# Varying a minibinder against a barstar domain protein

The target was a protein containing a barstar (barnase inhibitor) domain. Its binding site combined a run of strands, a helix and nearby loops into a largely nonpolar surface with several charged side chains.

Target sequence: MSSRWNGSTDQVVVCSRSALVELAAVLPAAGRFVVARLDGTRMTDADHAFYEFSDALFFPGYFGWNWAALSDCLRDLNWLPADGYLIVVENAPRVLSSSAEDRHTLFRILSQAVHHWASPFGQPEFTVLLLCDRDDEAALLRQEIARADDGTPHSGDRRGLQRHQG

Starting binder, 72 residues: SKKKFYIFPNYEENLKFSTKLMEEAFDDWREDIRESNLSEEEKKKEIAEVDKVEKMFLKKMEEKKEAVEAAQ

Structure prediction before any mutation:
């Protein structure tokens, strides 16, 4: 039995190479569709993560280059009207690997964006796909996503979240 | 260099893009196997598994195409 990576409350999808066949279920078949390909190896810190998203999704000039601004843009996307959006994060285990706090914050924002677009009927599809090579990496990523999705603060949440440059 | 990839396709372009994206992922997987430290026997076995997974993916994409066409 093949479990879908996307349960009813967890729609950030994690996919190892052995599970690539399951991507046929999330790939678009009709309508106007936007695909953004992001490289986890380039997301070495928060500023590089902001740049990667901004560049791939053509964020508008009012983008504020911080976590709240990223969340707002992912929940808006009015400058890229489409019937669906697919955000593919390649090399997902490498995303912000030097900062557990920032990595948790990003995964929370991605989960919140997925939930935002899923709520009202008639909205575009919005899918985040985290790609990795191995099944053990996928299992760990799914645990991280689940922790971020349930709203549990990261252990360092009380130490301040000012990780932005400039 | 930036690796941004946007498609605003009609149905046909969307299906074509999605298939091409995944074919690139399977090609990358095979290349990683070829570059690995596995024995030649193990490489052959792993490449066969990638070929099998890709074949299943392409079959599912064809089924999706047929379902969309039937709904038109």
């Amino acid at each position: 039995m093949s479990s879908r990576w996307n349960g009813s409350t967890d729609q950030v999808v994690v996919c190892s190479r052995s599970a690539l066949v399951e991507l046929a279920a999330v790939l678009p078949a009709a309508g106007r569709f936007v695909v953004a390909r992001l490289d986890g190896t380039r997301m070495t810190d928060a500023d590089h993560a902001f740049y990667e998203f901004s560049d791939a999704l053509f964020f508008p000039g009012y983008f504020g280059w911080n976590w709240a601004a990223l969340s707002d843009c992912l929940r808006d996307l009015n400058w890229l009207p489409a019937d669906g959006y697919l955000i593919v994060v390649e090399n997902a285990p490498r995303v912000l690997s030097s900062s557990a706090e920032d990595r948790h914050t990003l995964f929370r924002i991605l989960s919140q964006a997925v939930h935002h677009w899923a709520s009202p009927f008639g909205q575009p599809e919005f899918t985040v796909l985290l790609l990795c090579d191995r099944d053990d990496e996928a299992a760990l990523l799914r645990q991280e996503i689940a922790r971020a999705d349930d709203g549990t603060p990261h252990s360092g949440d009380r130490r301040g979240l000012q990780r932005h440059q400039g | 260099s930036k690796k941004k990839f946007y498609i605003f396709p009609n149905y046909e372009e969307n299906l074509k893009f999605s298939t091409k994206l995944m074919e690139e992922a399977f090609d990358d997987w095979r290349e990683d196997i070829r570059e690995s430290n596995l024995s030649e026997e193990e490489k052959k076995k792993e490449i066969a598994e990638v070929d099998k997974v890709e074949k299943m993916f392409l079959k599912k994409m064809e089924e999706k195409k047929e379902a969309v066409e039937a709904a038109q």

The binder presented a short strand near target Val34, a first helix reaching from target Ala30 to Arg17, and a second helix over target Val21 and Ala24. All structures were computed rather than measured, as was each verdict on whether binding rose, fell or held. Every variant was compared with the parent sequence, meaning the best design up to that point, and only improvements were carried forward.

Variant 1. Binder Lys4, a loop residue that formed salt bridges with target Glu52 and Asp55, was swapped to Thr. With Thr4 in place, the binder appeared to match the parent sequence in predicted binding. Threonine only grazed target Val35. Losing the bridges may have been offset by removing a positive charge near target Arg42. Lys4 stayed.

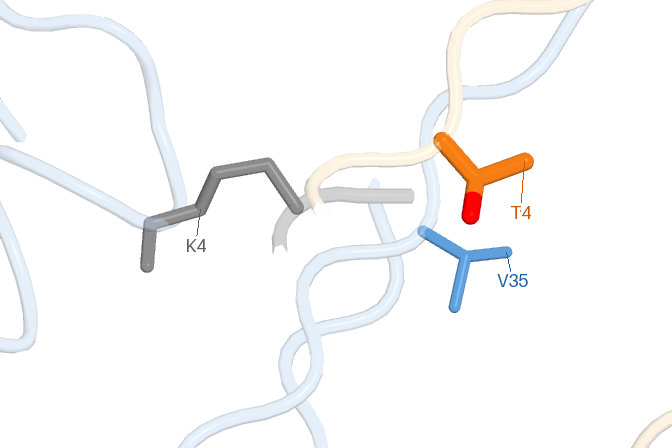
Lys4 to Thr near target Val35, with the old binder laid onto the new pose (old side chain gray, new one orange, target residues blue). Dashes in these pictures mark polar contacts in a single prediction; a bond that most other predictions lack is treated as absent in the text.

Variant 2. The binder swaps were Tyr6 to Leu and Phe8 to Gly in the strand, where both rings lay against target Val34, and Tyr11 to Pro in the first helix, beside target Ala29 and Ala30. The prediction: likely a poorer binder than the parent sequence. No reliable pose emerged. Glycine may have loosened the strand, though the swaps could not be judged separately.

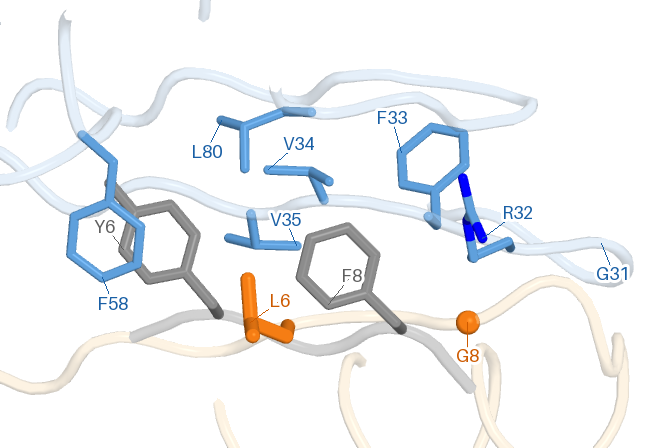
Tyr6 to Leu and Phe8 to Gly, laid onto the earlier pose, near target Arg32, Val34 and Phe58.

Variant 3. Binder Met61, which rested on target Ala24 and Leu27 from the second helix, became Arg. Set against the parent sequence, its computed binding was inferior. The binder could not be placed with confidence, but a charged group plausibly suited this nonpolar patch badly.

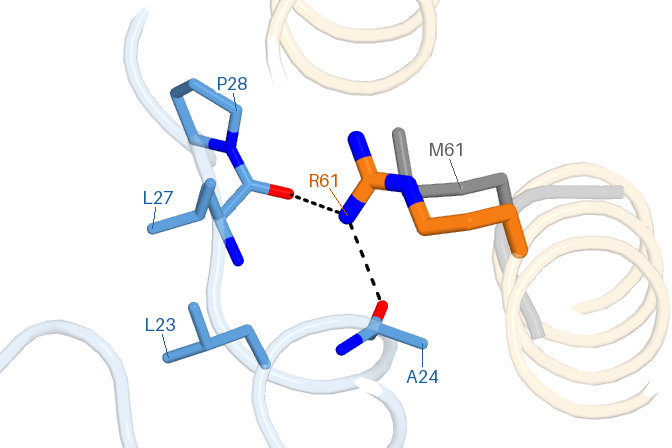
Met61 to Arg beside target Leu23, Ala24, Leu27 and Pro28.

Variant 4. Val53 to Leu lengthened a side chain on the binder's second helix that just brushed target Val21. Predicted binding went up, and Leu53 joined the parent sequence. Leucine touched that valine just as lightly, while binder Met22 lost its contact with target Leu20, so the contacts did not explain the gain.

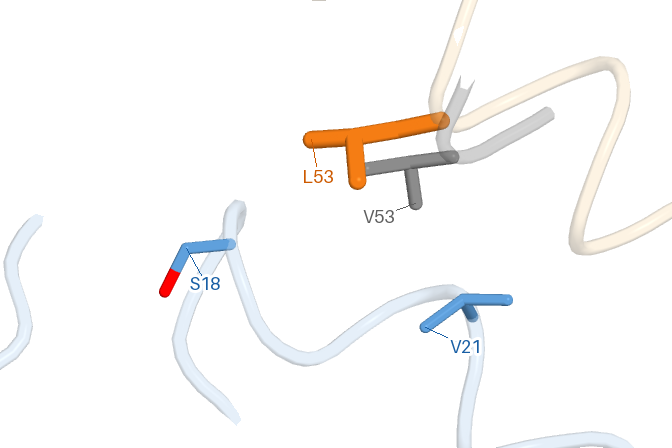
Val53 to Leu near target Ser18 and Val21.

Variant 5. The binder took Tyr6 to Leu, Asn14 to Trp and Met56 to Ile. Tyr6 had lain against target Val35 and Arg37, Asn14 against target Pro28 and Phe33, and Met56 had skimmed target Val21. Were these swaps adopted, the target was expected to be held more weakly. Trp14 added target Leu27, and Ile56 settled onto target Val21. Leu6 kept its backbone hydrogen bond to target Val35 but lost the tyrosine's packing, which may have outweighed those additions.

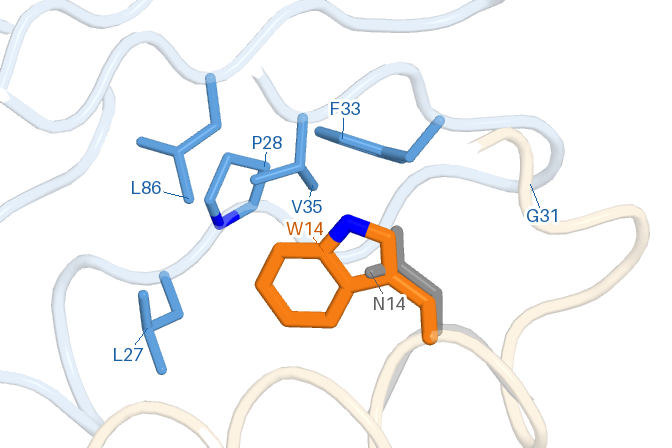
Asn14 to Trp among target Leu27, Pro28 and Phe33.

Variant 6. Binder Lys2 to Asp reversed a loop charge lying against target Arg37, and Met56 to Phe put a ring at the edge of target Val21. The pair sharply reduced predicted affinity and left no dependable pose. Aspartate might have been expected to suit a nearby arginine, so simple charge matching did not account for the result.

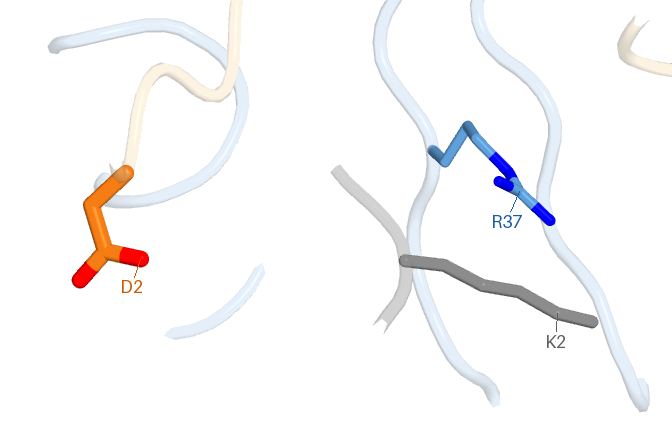
Lys2 to Asp near target Arg37, with the variant laid onto the earlier pose.

Variant 7. Binder Phe8 to Glu came with Leu53 to Met. Phe8 had covered target Val35 and shared a backbone hydrogen bond with target Phe33, while Leu53 barely reached target Val21. With both swaps in place, the modelled binder appeared to underperform the parent sequence. Its pose was uncertain. A carboxylate on a greasy strand surface was a plausible cause, although Met53 may have contributed.

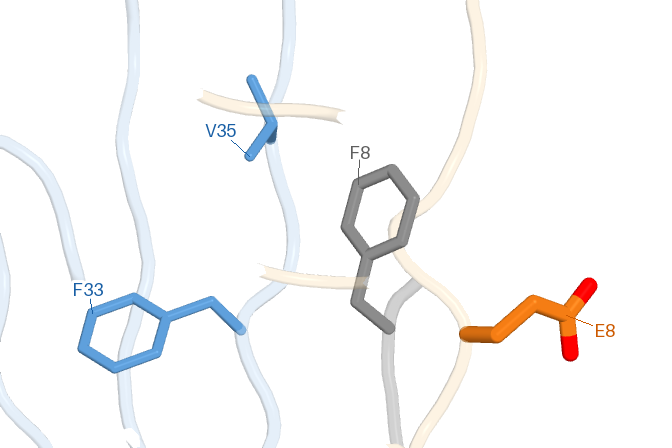
Phe8 to Glu beside target Phe33 and Val35.

Variant 8. Phe26 to Ser removed a ring on the binder's first helix that leaned on target Leu20. The computed verdict: likely a poorer binder than the parent sequence. There was no trustworthy pose to inspect, but small, polar serine probably could not replace the ring's nonpolar packing.

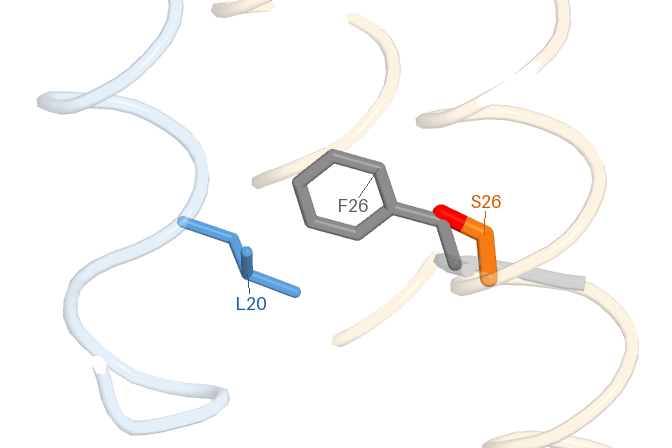
Phe26 to Ser next to target Leu20.

Variant 9. Binder Phe8 to Leu in the strand and Phe17 to Trp in the first helix changed two residues that both met target Val35. Against the parent sequence, predicted binding was far superior, and both swaps were kept. Leu8 preserved the old packing and backbone bond, while Trp17 extended to target Arg37 and Leu86. The broad indole likely covered the strands more fully, though neither swap was tested alone and contacts also shifted elsewhere.

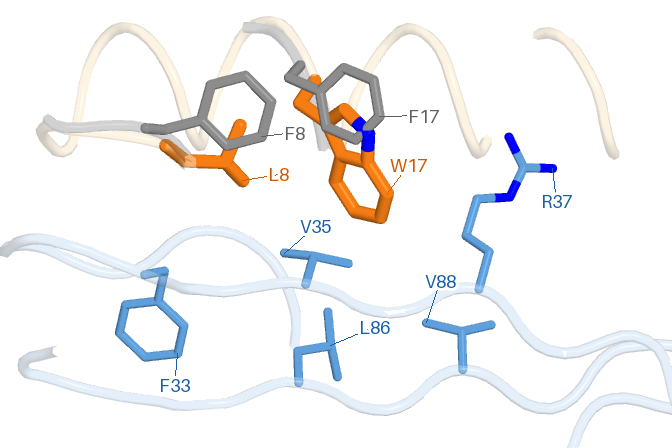
Phe8 to Leu and Phe17 to Trp with target Phe33, Val35, Arg37 and Leu86.

Variant 10. Binder Lys2, near target Arg37, became Arg, and Phe57, seated on target Val21 and Ala24 from the second helix, became Tyr. Predicted binding went down steeply, and no convincing pose was found. Since Arg2 preserved the charge, suspicion fell on the tyrosine hydroxyl, which is costly to bury without a hydrogen bond partner.

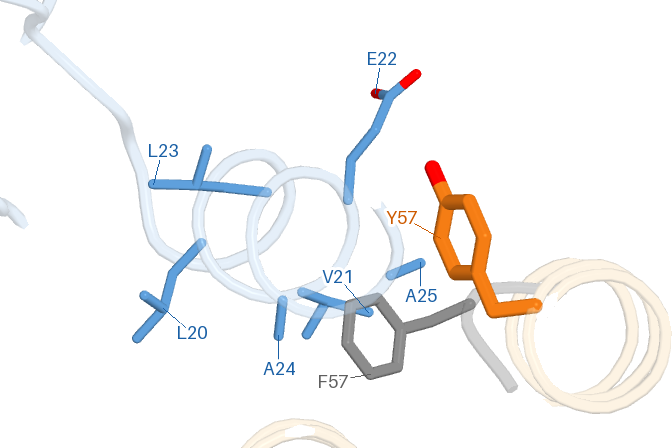
Phe57 to Tyr near target Val21 and Ala24.

Variant 11. Lys60 to Arg and Met61 to Gln altered neighbours on the binder's second helix. Both had contacted target Ala24, and Lys60 also target Val21. If this pair were adopted, the target was predicted to be held much more weakly. Arg60 gained a hydrogen bond to the backbone of target Val21 but left target Ala24, which Gln61 scarcely reached. The new bond apparently could not repay the lost nonpolar contact.

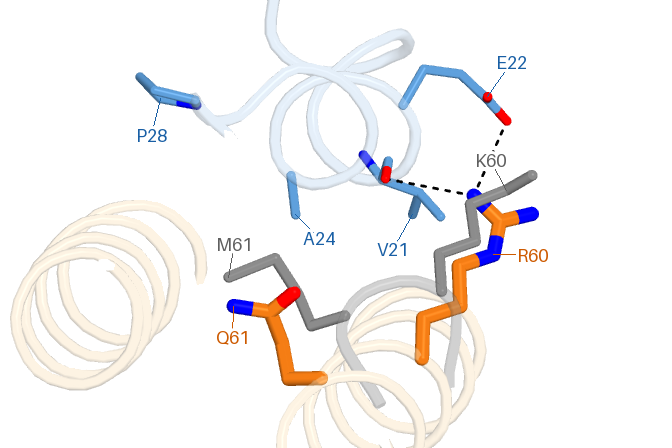
Lys60 to Arg and Met61 to Gln near target Val21 and Ala24.

Variant 12. Binder Tyr11 to Pro, now on its own, replaced a ring that lay over target Ala29 and Ala30. The swap enhanced predicted affinity and was carried forward. Pro11 still touched target Ala30, binder Leu8 and Trp17 gained target Pro28, and binder Leu15 gained target Ala29. Proline often suits the start of a helix and may have helped seat this one. In variant 2, its companions may have masked that benefit.

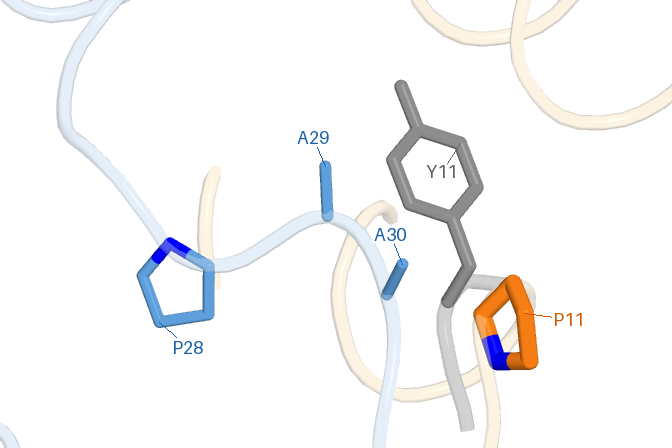
Tyr11 to Pro beside target Pro28, Ala29 and Ala30.

Variant 13. The binder received Lys2 to Ala and Lys3 to Val, both near target Arg37, plus Phe57 to Tyr, where the ring now touched target Val21, Ala24 and Leu27. With these in place, it appeared to fall far short of the parent sequence in predicted binding. The pose was unresolved. Tyr57 was shared with variant 10, strengthening the case against the hydroxyl without isolating it.

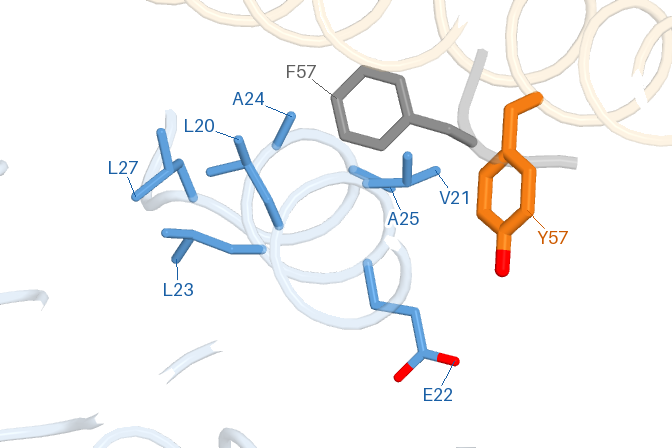
Phe57 to Tyr with target Val21, Ala24 and Leu27.

Variant 14. Binder Lys4 to Asn was paired with Lys64 to Tyr. Lys4 had bridged to target Glu52 and Asp55, while Lys64 had hydrogen bonded to the backbone of target Ala24 and touched target Ala29. The prediction: likely a much poorer binder than the parent sequence. Asn4 traded the bridges for a hydrogen bond to target Asp55, and Tyr64 retained only target Ala29. Binder Leu15, Ser18 and Leu53 also lost contacts, suggesting a wider disturbance of the fit.

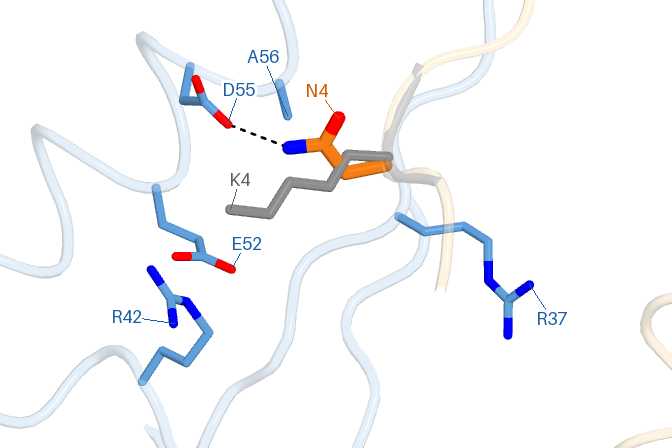
Lys4 to Asn among target Arg37, Arg42, Glu52 and Asp55.

Variant 15. The binder swaps were Leu21 to Phe, Met22 to Val and Met56 to Glu. From the first helix, Leu21 had touched target Arg37, and Met22 target Leu20, Leu23 and Leu27. Met56 had rested on target Val21. Compared with the parent sequence, computed binding was superior, and all three were retained. Phe21 reached target Leu27, Val88 and Leu131 as well as Arg37, Val22 kept only target Leu23, and Glu56 stayed on target Val21. The ring's wider nonpolar reach was a plausible explanation, but credit belonged to the set.

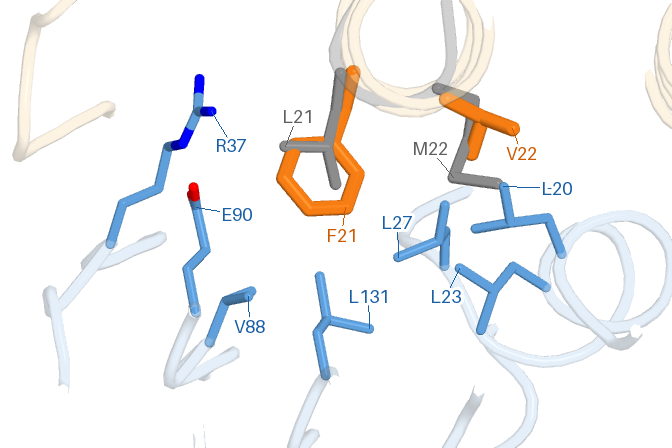
Leu21 to Phe and Met22 to Val with target Leu23, Leu27, Arg37, Val88 and Leu131.

Variant 16. Binder Phe5, a strand residue against target Val34, Phe58 and Leu80, became Leu, and binder Leu15, on target Ala29, became Ile. Predicted binding stayed put, as did the parent sequence. Leu5 held on to target Phe58 and Leu80, Ile15 made only glancing contact, and binder Tyr6 and Asn14 lost some interactions. A smaller nonpolar residue seemed sufficient at binder position 5.

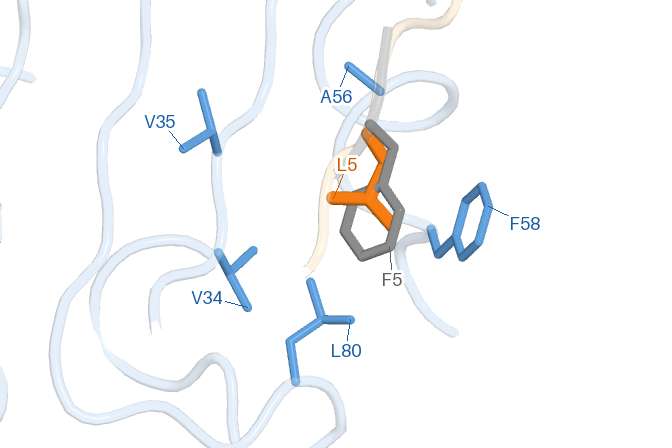
Phe5 to Leu near target Val34, Phe58 and Leu80.

Variant 17. Binder Phe21 to Arg replaced the ring nestled among target Leu27, Arg37, Val88 and Leu131, and Asp32 to Asn neutralized the salt bridge partner of target Arg17. Were both adopted, the target was expected to be held far more weakly. The pose shifted, Arg21 found no stable contact, and Asn32 hardly met target Arg17. A positive charge facing nonpolar residues and another arginine probably hurt, as may the lost bridge.

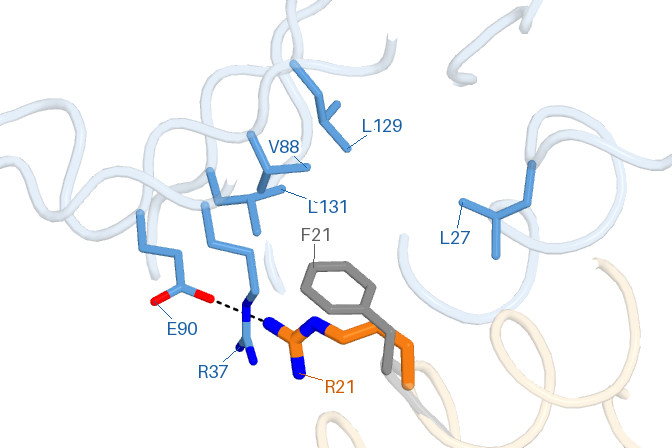
Phe21 to Arg near target Leu27, Arg37, Val88 and Leu131.

Variant 18. Binder Asn10 to His changed a loop residue that grazed target Gly31. Lys64 to Ile removed a side chain that touched target Ala29 and hydrogen bonded to the backbones of target Trp5 and Ala24. The pair was neutral for predicted affinity and was not kept. His10 remained peripheral, while Ile64 lay against target Ala24, perhaps making up for the lost bonds with packing.

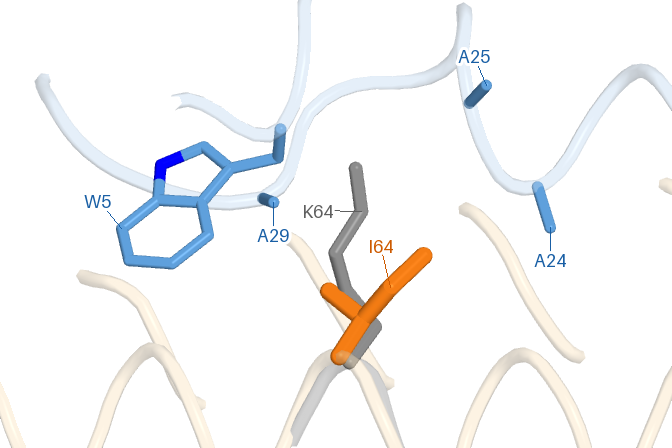
Lys64 to Ile near target Trp5, Ala24 and Ala29.

The best design overall was variant 15, predicted to bind far better than the start. It carried Phe8 to Leu, Tyr11 to Pro, Phe17 to Trp, Leu21 to Phe, Met22 to Val, Val53 to Leu and Met56 to Glu, and its interface was modelled with confidence.

Final binder: SKKKFYILPNPEENLKWSTKFVEEAFDDWREDIRESNLSEEEKKKEIAEVDKLEKEFLKKMEEKKEAVEAAQ

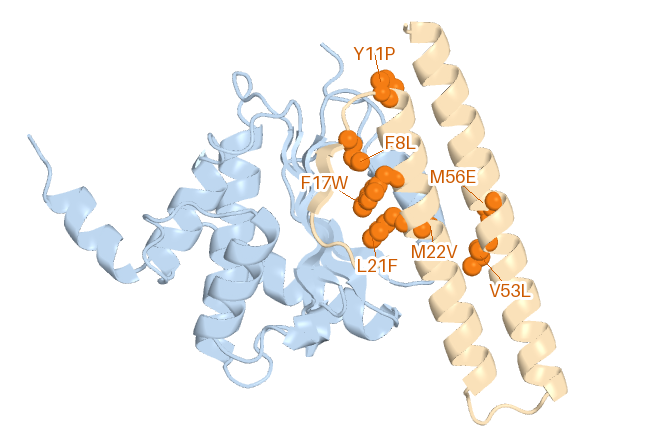
The whole final complex, with the target pale blue, the binder pale orange and side chains that differ from the start as orange spheres.

The predictions favored a binder whose positions 4, 6 and 8 paired backbone to backbone with target Arg37, Val35 and Phe33, with Tyr at 6 and nonpolar side chains at 5 and 8. On the first helix, they favored Pro11 at the start, large aromatics at 17 and 21 over the target's strands, and Phe26 on target Leu20, with Glu24 and Asp32 retained opposite target Arg37 and Arg17. On the second helix, they favored Leu53, Phe57 and Met61 as nonpolar cover for target Val21 and Ala24. Binder positions 4 and 64 tolerated Thr and Ile respectively, though not Asn and Tyr together.

The clearest things to avoid in the binder were Arg at 61 and Ser at 26, each predicted to weaken binding on its own. Gly or Glu at 8, Leu at 6, Arg at 21 and Tyr at 57 were also suspect, although they appeared only alongside other swaps.